# Nanobody substitutions against bleomycin resistance protein

This site on bleomycin resistance protein posed a problem of mixed chemistry. Its strands and loops displayed tryptophan, phenylalanine, tyrosine and histidine rings alongside both acidic and basic side chains. A binder had to cover those rings while leaving the nearby charges with suitable partners or access to water.

Target sequence: MSAEEVIPILRVGDAAEAVGWYARLGFVQRWEHRFEPGLPVFTEVARGRVRLYLSEHEGDARPDTLVYLRVADIDAVAAEFGVRVEEAPWGRELELRDPDGNRIRAGEVRD

Starting nanobody (VHH): QVQLQESGGGLVQPGGSLRLSCAASGTISSLNPMGWYRQAPGKERELVASILPLGRAYYAESVEGRFTISRDNVKNTLYLQMNSLKPEDTAMYYCRDFRSNSWGQGTQVTVSS

Modelled complex:
Amino acid sequence: MSAEEVIPILRVGDAAEAVGWYARLGFVQRWEHRFEPGLPVFTEVARGRVRLYLSEHEGDARPDTLVYLRVADIDAVAAEFGVRVEEAPWGRELELRDPDGNRIRAGEVRD
Amino acid sequence: QVQLQESGGGLVQPGGSLRLSCAASGTISSLNPMGWYRQAPGKERELVASILPLGRAYYAESVEGRFTISRDNVKNTLYLQMNSLKPEDTAMYYCRDFRSNSWGQGTQVTVSS
């Protein structure tokens, strides 16, 4: 029996560019669909069991969406993007913006 | 693993209607992009209609306004409602799940007087 899940849908202007950006965050593209040349792309990227949809279609998602991502190795993320990890009593976090302005806030997974 | 089985094809007169069904195994129909292809004798397989996870649908120009793709997430079944059928629609029709790249075995549609 499959578990319930949430799959965020992010508005992107150029799916290929966005896929490249999310690859730096460890996401791998699973499939994409373009009905014919010139039409918008809809695609899935995944990091382990974490899935996101990236849509070039107007109306599928609002721009400037925030997603909170729990990651095992926040230092690797910080190094890849050249950003500082914020240290707080409850955990370590950082925030990124993708090429379309969507915000990915990453927090360290704790035991 | 996705397994797909088409049904609903047959012989119909020009102007008639048919509804094709594609039964999918597993819990994939609500989230997976899916489509209907057709292949006429001597021609390459062509994408006729597709449906995305949010229900957005696309159609080839040759069938737009006449065909409707839909799905029933409770039954895990994809449909193609074909109205105003023409002899040019005669083909073997295939269901495809784009995420797994799985295909059905096809169902024959023949439109002839």
């Amino acid at each position: 029996m499959s578990a319930e899940e949430v799959i965020p849908i992010l508005r992107v202007g150029d799916a290929a560019e966005a896929v490249g950006w999310y690859a730096r965050l460890g996401f791998v593209q699973r499939w994409e669909h373009r009905f014919e040349p010139g039409l918008p792309v809809f695609t899935e990227v995944a990091r382990g069991r974490v899935r996101l949809y990236l849509s070039e279609h107007e109306g599928d998602a609002r721009p400037d969406t925030l997603v909170y991502l729990r990651v095992a190795d926040i230092d690797a993320v910080a190094a890849e993007f050249g950003v500082r990890v914020e240290e707080a009593p409850w955990g370590r976090e950082l925030e990124l913006r993708d090429p379309d302005g969507n915000r990915i806030r990453a927090g360290e997974v704790r035991d | 693993q996705v397994q797909l089985q088409e049904s609903g094809g047959g012989l119909v007169q020009p102007g008639g209607s048919l509804r094709l069904s594609c039964a999918a195994s597993g819990t994939i129909s609500s989230l997976n992009p899916m489509g209907w292809y057709r292949q006429a004798p001597g021609k390459e397989r062509e994408l006729v209609a597709s449906i995305l996870p949010l229900g957005r649908a696309y159609y080839a120009e040759s069938v737009e306004g006449r065909f409707t793709i839909s799905r029933d997430n409770v039954k895990n079944t994809l449909y193609l409602q074909m109205n105003s059928l023409k002899p040019e629609d005669t083909a073997m029709y295939y269901c495809r799940d784009f995420r797994s790249n799985s295909w059905g075995q096809g169902t024959q549609v023949t439109v002839s007087s």

The structures and outcomes described here were computed rather than measured, so they are plausible but unverified. Residues are numbered sequentially along each chain, not by an antibody scheme. Each mutant was made from, and compared with, the best design at that point, called the reference.

## L54→R and F98→Y

In the starting nanobody, L54 in CDR2 lay against target I9 and D60, and F98 in CDR3 against target H33. Together, L54→R and F98→Y were predicted to weaken binding greatly. The mutant had no reliably modelled position on the target, so neither substitution could be singled out, and the starting design remained the reference.

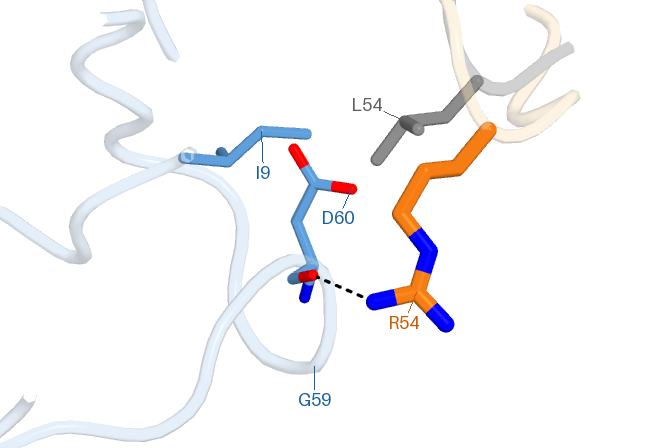
Binder L54→R is shown with the old side chain in gray, the new one in orange, and target I9, G59 and D60 in blue. Dashes in these pictures mark polar contacts in a single prediction; some don't hold up in repeat predictions, and the text doesn't count them.

## L31→D

Binder L31 in CDR1 only grazed target I7 and Y53. In predicted binding, L31→D against the reference was roughly a tie. The aspartate formed a salt bridge with target R51, and binder S50 and Y58 gained contact with target H33, but several CDR2 contacts disappeared, including the hydrogen bond from binder R56 to target H57. Gains and losses may have cancelled, and leucine was kept.

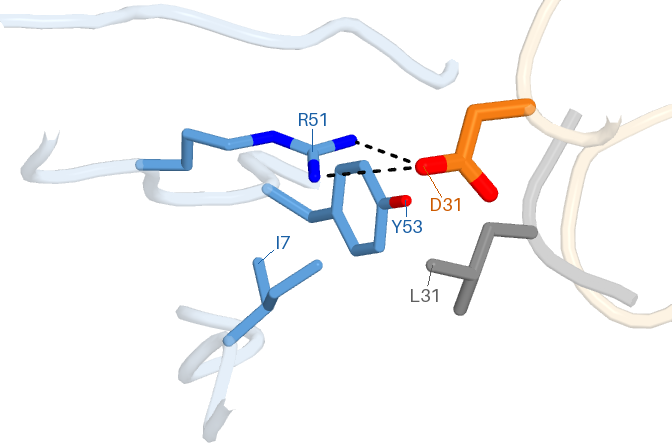
Binder L31→D is shown with target I7, R51 and Y53.

## R56→Y

Binder R56 in CDR2 rested against target H57, hydrogen-bonded to it and to the backbone of target E58, and formed a salt bridge with target D60. The model estimated that R56→Y diminished binding sharply. No dependable complex emerged, and arginine stayed. Tyrosine lacks a positive charge to pair with target D60, which probably contributed to the loss.

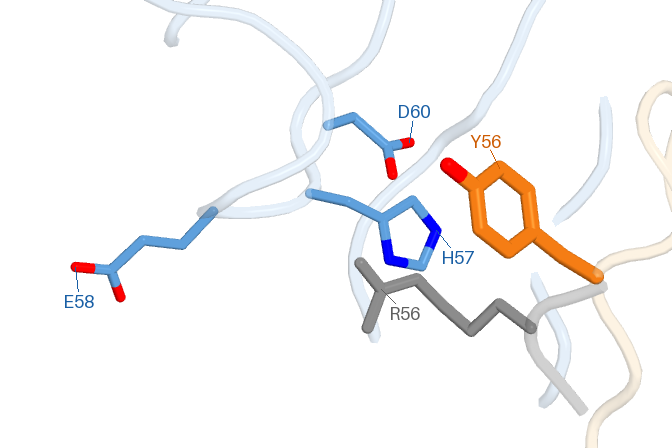
Binder R56→Y is shown with target H57, E58 and D60.

## Y58→V

Binder Y58 in CDR2 touched target F35, L39 and H57 and hydrogen-bonded to that histidine. After Y58→V, the binder was expected to show a large loss in affinity relative to the reference. Its placement was uncertain, and it was discarded. A short, branched valine presumably could replace neither the ring's surface nor the hydroxyl's hydrogen bond.

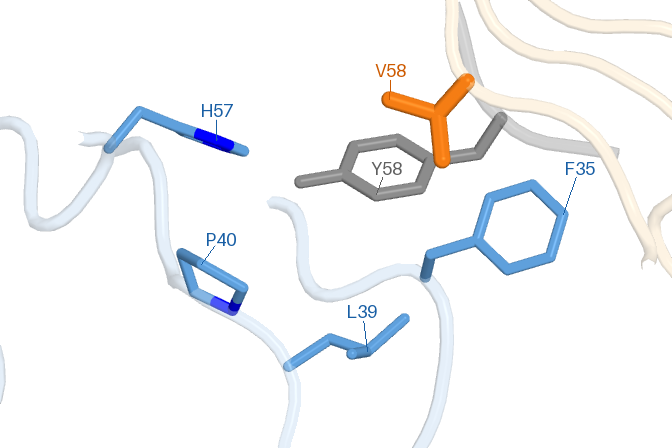
Binder Y58→V is shown with target F35, L39, P40 and H57.

## L54→I and R99→E

Binder L54 touched target I9 and D60. Binder R99 in CDR3 lay against target W31 and formed a salt bridge with target E44, but also sat near the positive charge of target R51. The mutant combining L54→I and R99→E looked like a large improvement in predicted binding, and it became the reference.

Binder I54 now contacted target F42 and Y53, which binder P53 no longer did. Binder E99 kept the contact with target W31 and formed a salt bridge with target R30, while binder Y58 exchanged target L39 for H33. Isoleucine may have suited the aromatic patch, and the charge reversal may have relieved repulsion from target R51 while finding a new partner. Because the substitutions came together, neither could be credited alone.

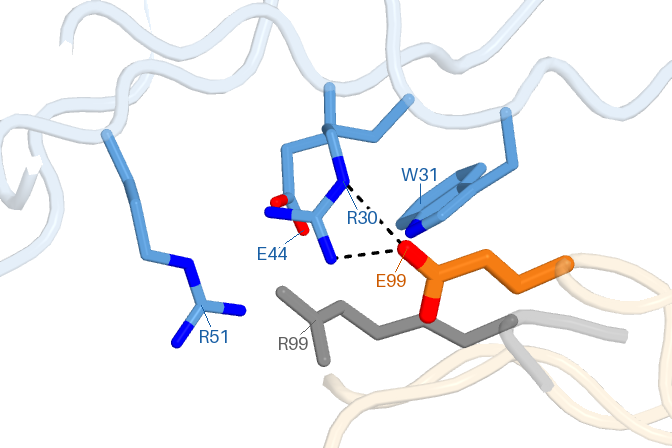
Binder R99→E is shown with target R30, W31, E44 and R51.

## P33→F and R56→E

Binder P33 in CDR1 sat against target W31, while binder R56 still engaged target H57 and D60. There was reason to expect that P33→F with R56→E made binding much weaker. The model found no convincing arrangement, and both were dropped. Glutamate may have repelled target D60, or phenylalanine may have crowded target W31, but the effects could not be separated.

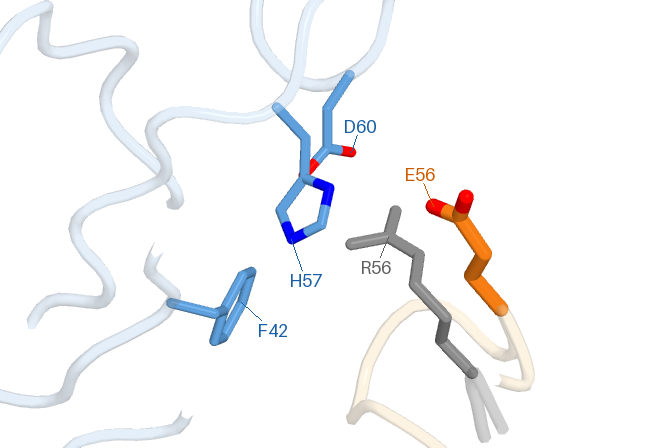
Binder R56→E is shown with target F42, H57 and D60.

## L52→R

Binder L52 in CDR2 nestled against target H33 and F42. L52→R weakened predicted binding severely and was not kept. No trustworthy complex was available to inspect, but a long, positively charged side chain may have been hard to accommodate beside these rings.

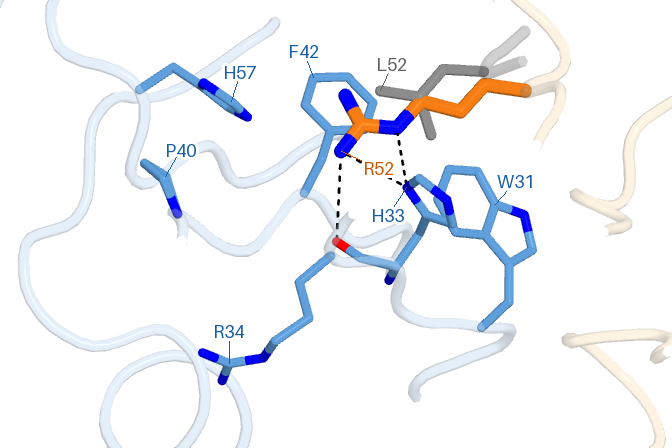
Binder L52→R is shown with target W31, H33, R34, P40, F42 and H57.

## P53→I

Binder P53 in CDR2 rested on target W31. Between P53→I and the reference, the computed advantage in binding went to the reference by a wide margin. Isoleucine lost the tryptophan contact and merely brushed target Y53. Proline, which was retained, restricts the backbone and may have held the loop in a shape suited to the site.

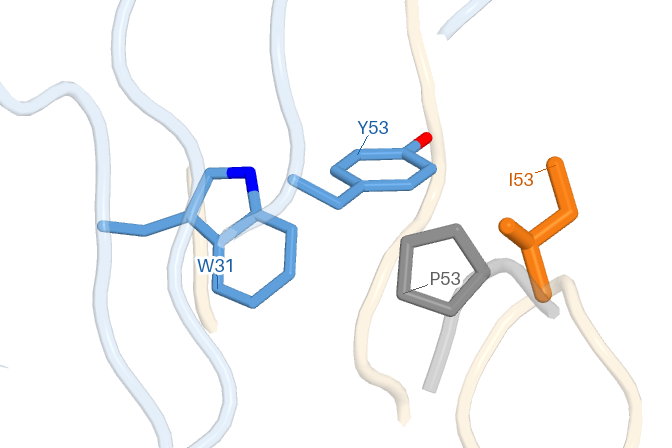
Binder P53→I is shown with target W31 and Y53.

## L52→A

L52→A shortened the binder side chain that touched target H33 and F42. By the model's estimate, it diminished binding greatly, and the reference stood. The mutant could not be placed with confidence. Alanine was probably too small to reach both rings.

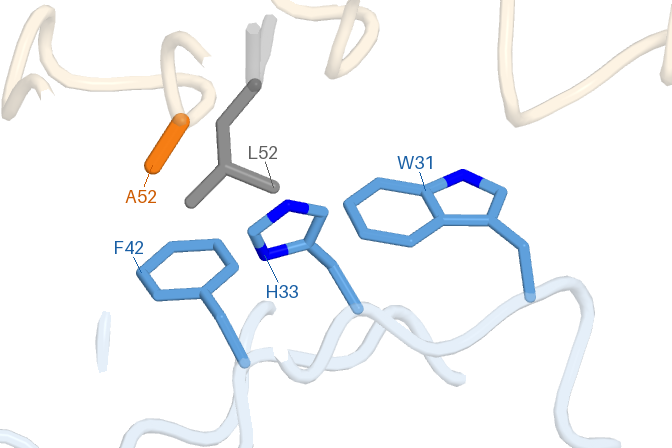
Binder L52→A is shown with target W31, H33 and F42.

## R56→L

R56→L put a nonpolar side chain where the binder's arginine had bonded to target H57 and D60. The mutant showed a large predicted loss in affinity relative to the reference and was set aside. Leucine still lay against target H57, but the hydrogen bond and salt bridge were gone. This suggested that the position needed arginine's polar interactions as well as surface contact.

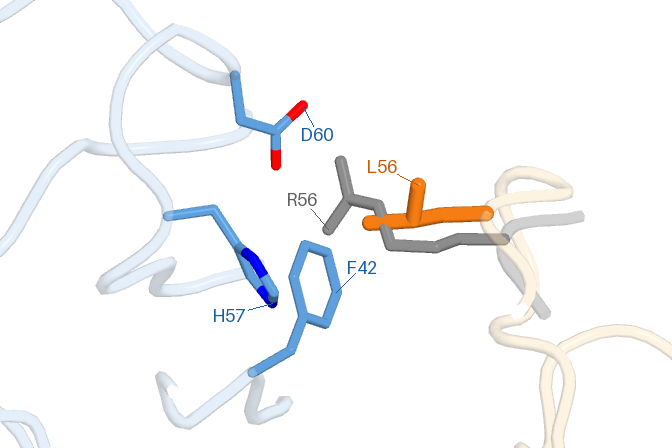
Binder R56→L is shown with target F42, H57 and D60.

## Y58→W

In the reference, binder Y58 contacted target H33, F35 and H57, with a hydrogen bond to the last. In the model, Y58→W looked like a long step backward, so tyrosine stayed. Tryptophan touched target F35 and E36 but neither histidine. The larger ring apparently could not take up tyrosine's position or reproduce its hydrogen bond.

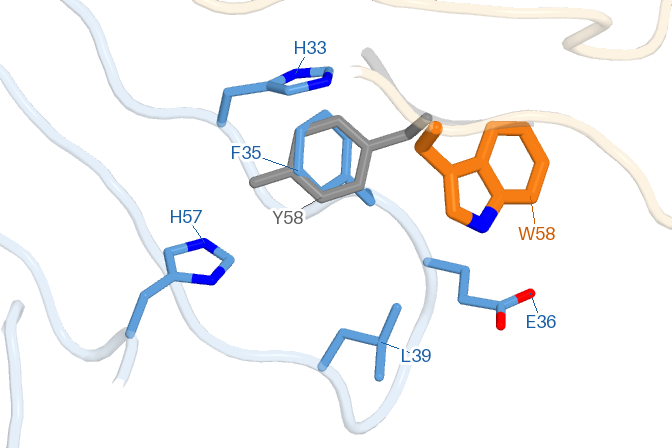
Binder Y58→W is shown with target H33, F35, E36, L39 and H57.

## P53→S

P53→S placed a small polar residue where the binder's proline met target W31. Binding was expected to be much weaker, and the substitution was dropped. The modelled complex was too uncertain to interpret, though serine plausibly gave up both proline's nonpolar contact and its backbone restraint.

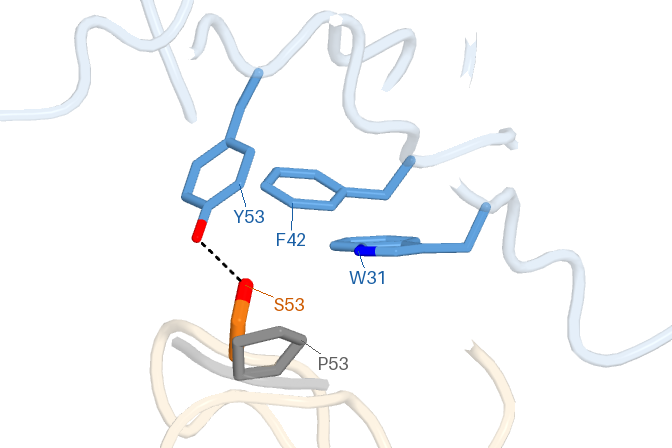
Binder P53→S is shown with target W31, F42 and Y53.

## L52→E

L52→E introduced an acid where the binder's leucine lay against target H33 and F42. It improved predicted binding, and this mutant became the reference. Glutamate kept both contacts, and binder P33 gained one with target H33. Its methylene groups may have preserved the packing while its carboxylate suited the nearby histidines, although no new hydrogen bond or salt bridge appeared to support that idea.

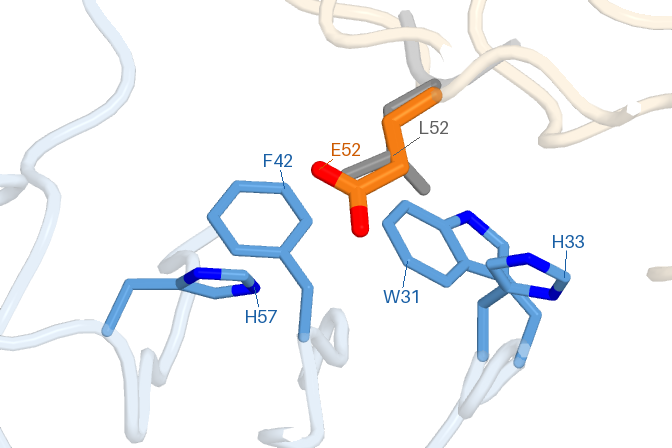
Binder L52→E is shown with target W31, H33, F42 and H57.

## F98→Y

F98→Y, now made alone, added a hydroxyl to the binder ring that touched target H33. Mutant and reference were about level in computed binding, so phenylalanine stayed. Tyrosine made the same contact, and binder P53 regained contact with target Y53. The apparent tolerance of the hydroxyl pointed toward L54→R as the cause of the first mutant's loss, although the reference had changed since then.

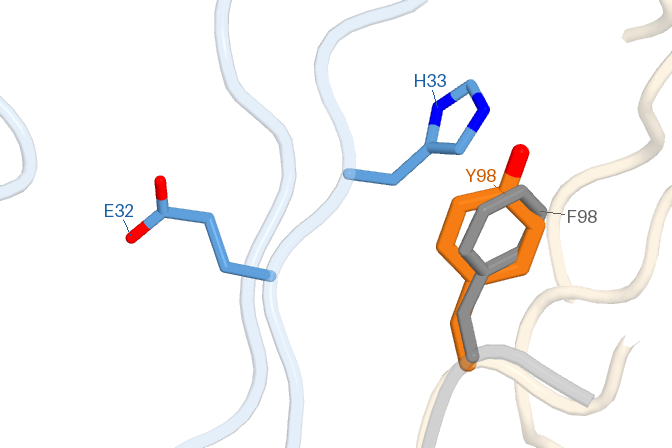
Binder F98→Y is shown with target E32 and H33.

## Y58→A

Y58→A removed the binder ring that contacted target H33, F35 and H57. The model estimated that this diminished binding, and it was not carried forward. Alanine touched only target F35. As with tryptophan, the likely cost was the loss of both histidine contacts and the hydrogen bond to target H57.

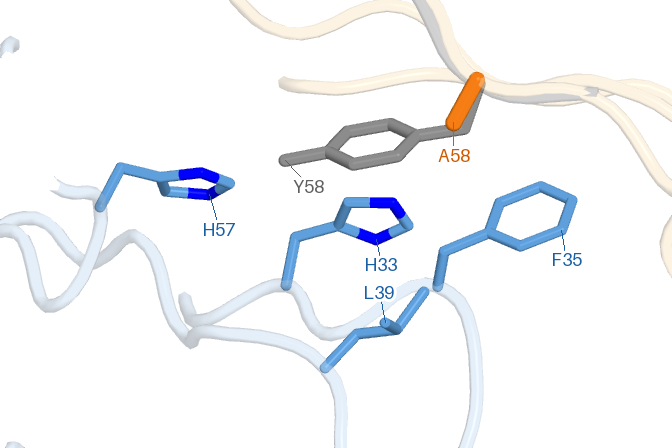
Binder Y58→A is shown with target H33, F35, L39 and H57.

## N32→R

Binder N32 in CDR1 made only glancing contact with target W31. After N32→R, the binder showed a predicted gain in affinity over the reference and replaced it. The contacts did not explain this result, since the new arginine sat near target R30, a pairing of like charges that would ordinarily be unfavorable.

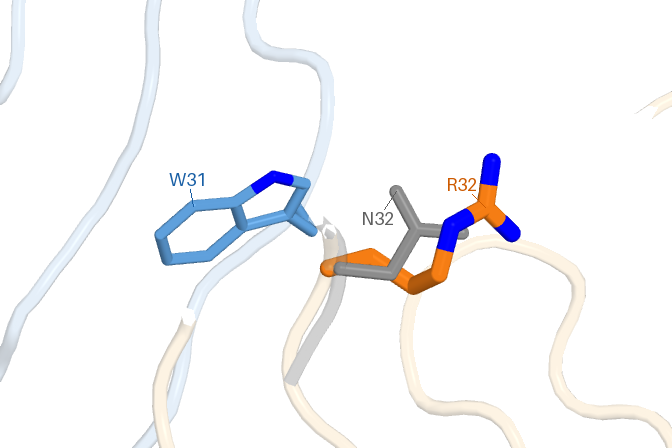
Binder N32→R is shown with target W31.

## P53→I with binder R32 and E52 present

Binder P53 still rested on target W31 in the updated reference. There was reason to expect that P53→I made binding far weaker here, so proline stayed. Isoleucine reached target W31, F42 and Y53, but packing was lost between binder I54 and target Y53, binder Y58 and target H33, and binder E99 and target R30. Extra contact at one position seemed to come at the expense of the wider fit, consistent with a shaping role for proline.

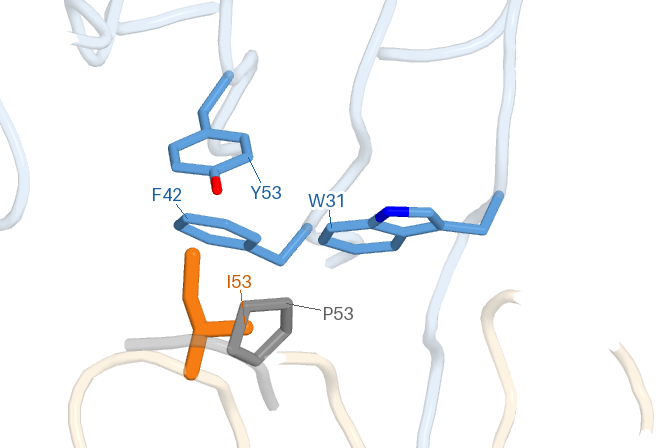
Binder P53→I is shown with target W31, F42 and Y53.

## E52→T

Binder E52 lay against target H33 and F42. The E52→T mutant looked like a step backward in predicted binding, and glutamate was kept. Threonine touched the same residues, so the contacts alone gave no explanation. Its shorter reach or lack of negative charge may have mattered.

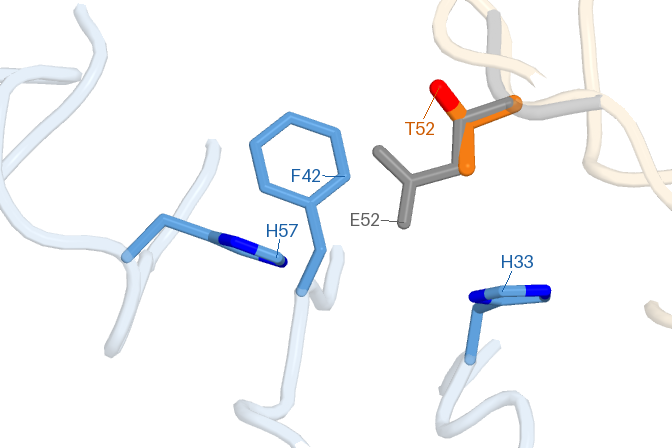
Binder E52→T is shown with target H33, F42 and H57.

## N32→R, L52→E, L54→I and R99→E together

The best design carried these four substitutions and was predicted to bind far better than the starting nanobody. Its interface was modelled with confidence and also included hydrogen bonds from binder S29 and S30 to target R30.

Final sequence: QVQLQESGGGLVQPGGSLRLSCAASGTISSLRPMGWYRQAPGKERELVASIEPIGRAYYAESVEGRFTISRDNVKNTLYLQMNSLKPEDTAMYYCRDFESNSWGQGTQVTVSS

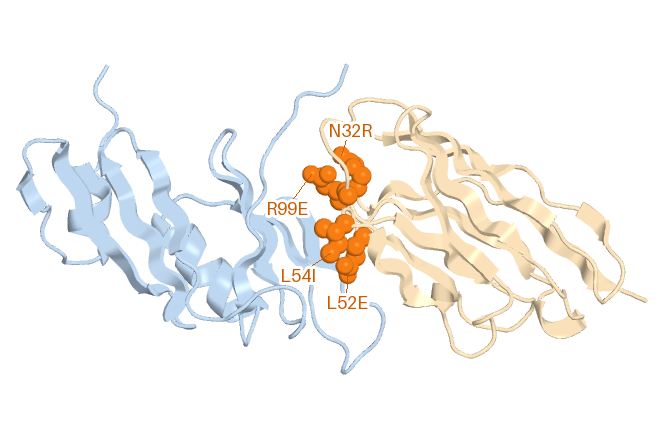
The whole final complex is shown with the target in pale blue, the binder in pale orange, and side chains that differ from the start as orange spheres.

## What this target wanted from a binder

The predictions favored an interface carried largely by CDR2. Binder position 56 did best with arginine, which paired with target D60 and hydrogen-bonded to target H57. Position 58 did best with tyrosine, whose ring met target H33 and F35 while it also bonded to target H57. Position 53 favored proline against target W31, probably for loop shape too. At position 52, a medium-length side chain against target H33 and F42 was preferred, with glutamate ahead of leucine.

The predictions also favored binder I54 on target F42 and Y53 together with an acidic E99 beside target R30, though only the pair was tested. Arginine was preferred at binder position 32 for unclear reasons. Binder P33, L47 and S50 covered target W31, H33 and F35 but were never varied alone, while L31→D and F98→Y were tolerated without benefit.

The substitutions to avoid, on these predictions, were arginine, alanine or threonine at binder position 52, isoleucine or serine at 53, loss of the positive charge at 56, and either a small residue or tryptophan at 58. L54→R and P33→F remained suspect, having appeared only in double mutants.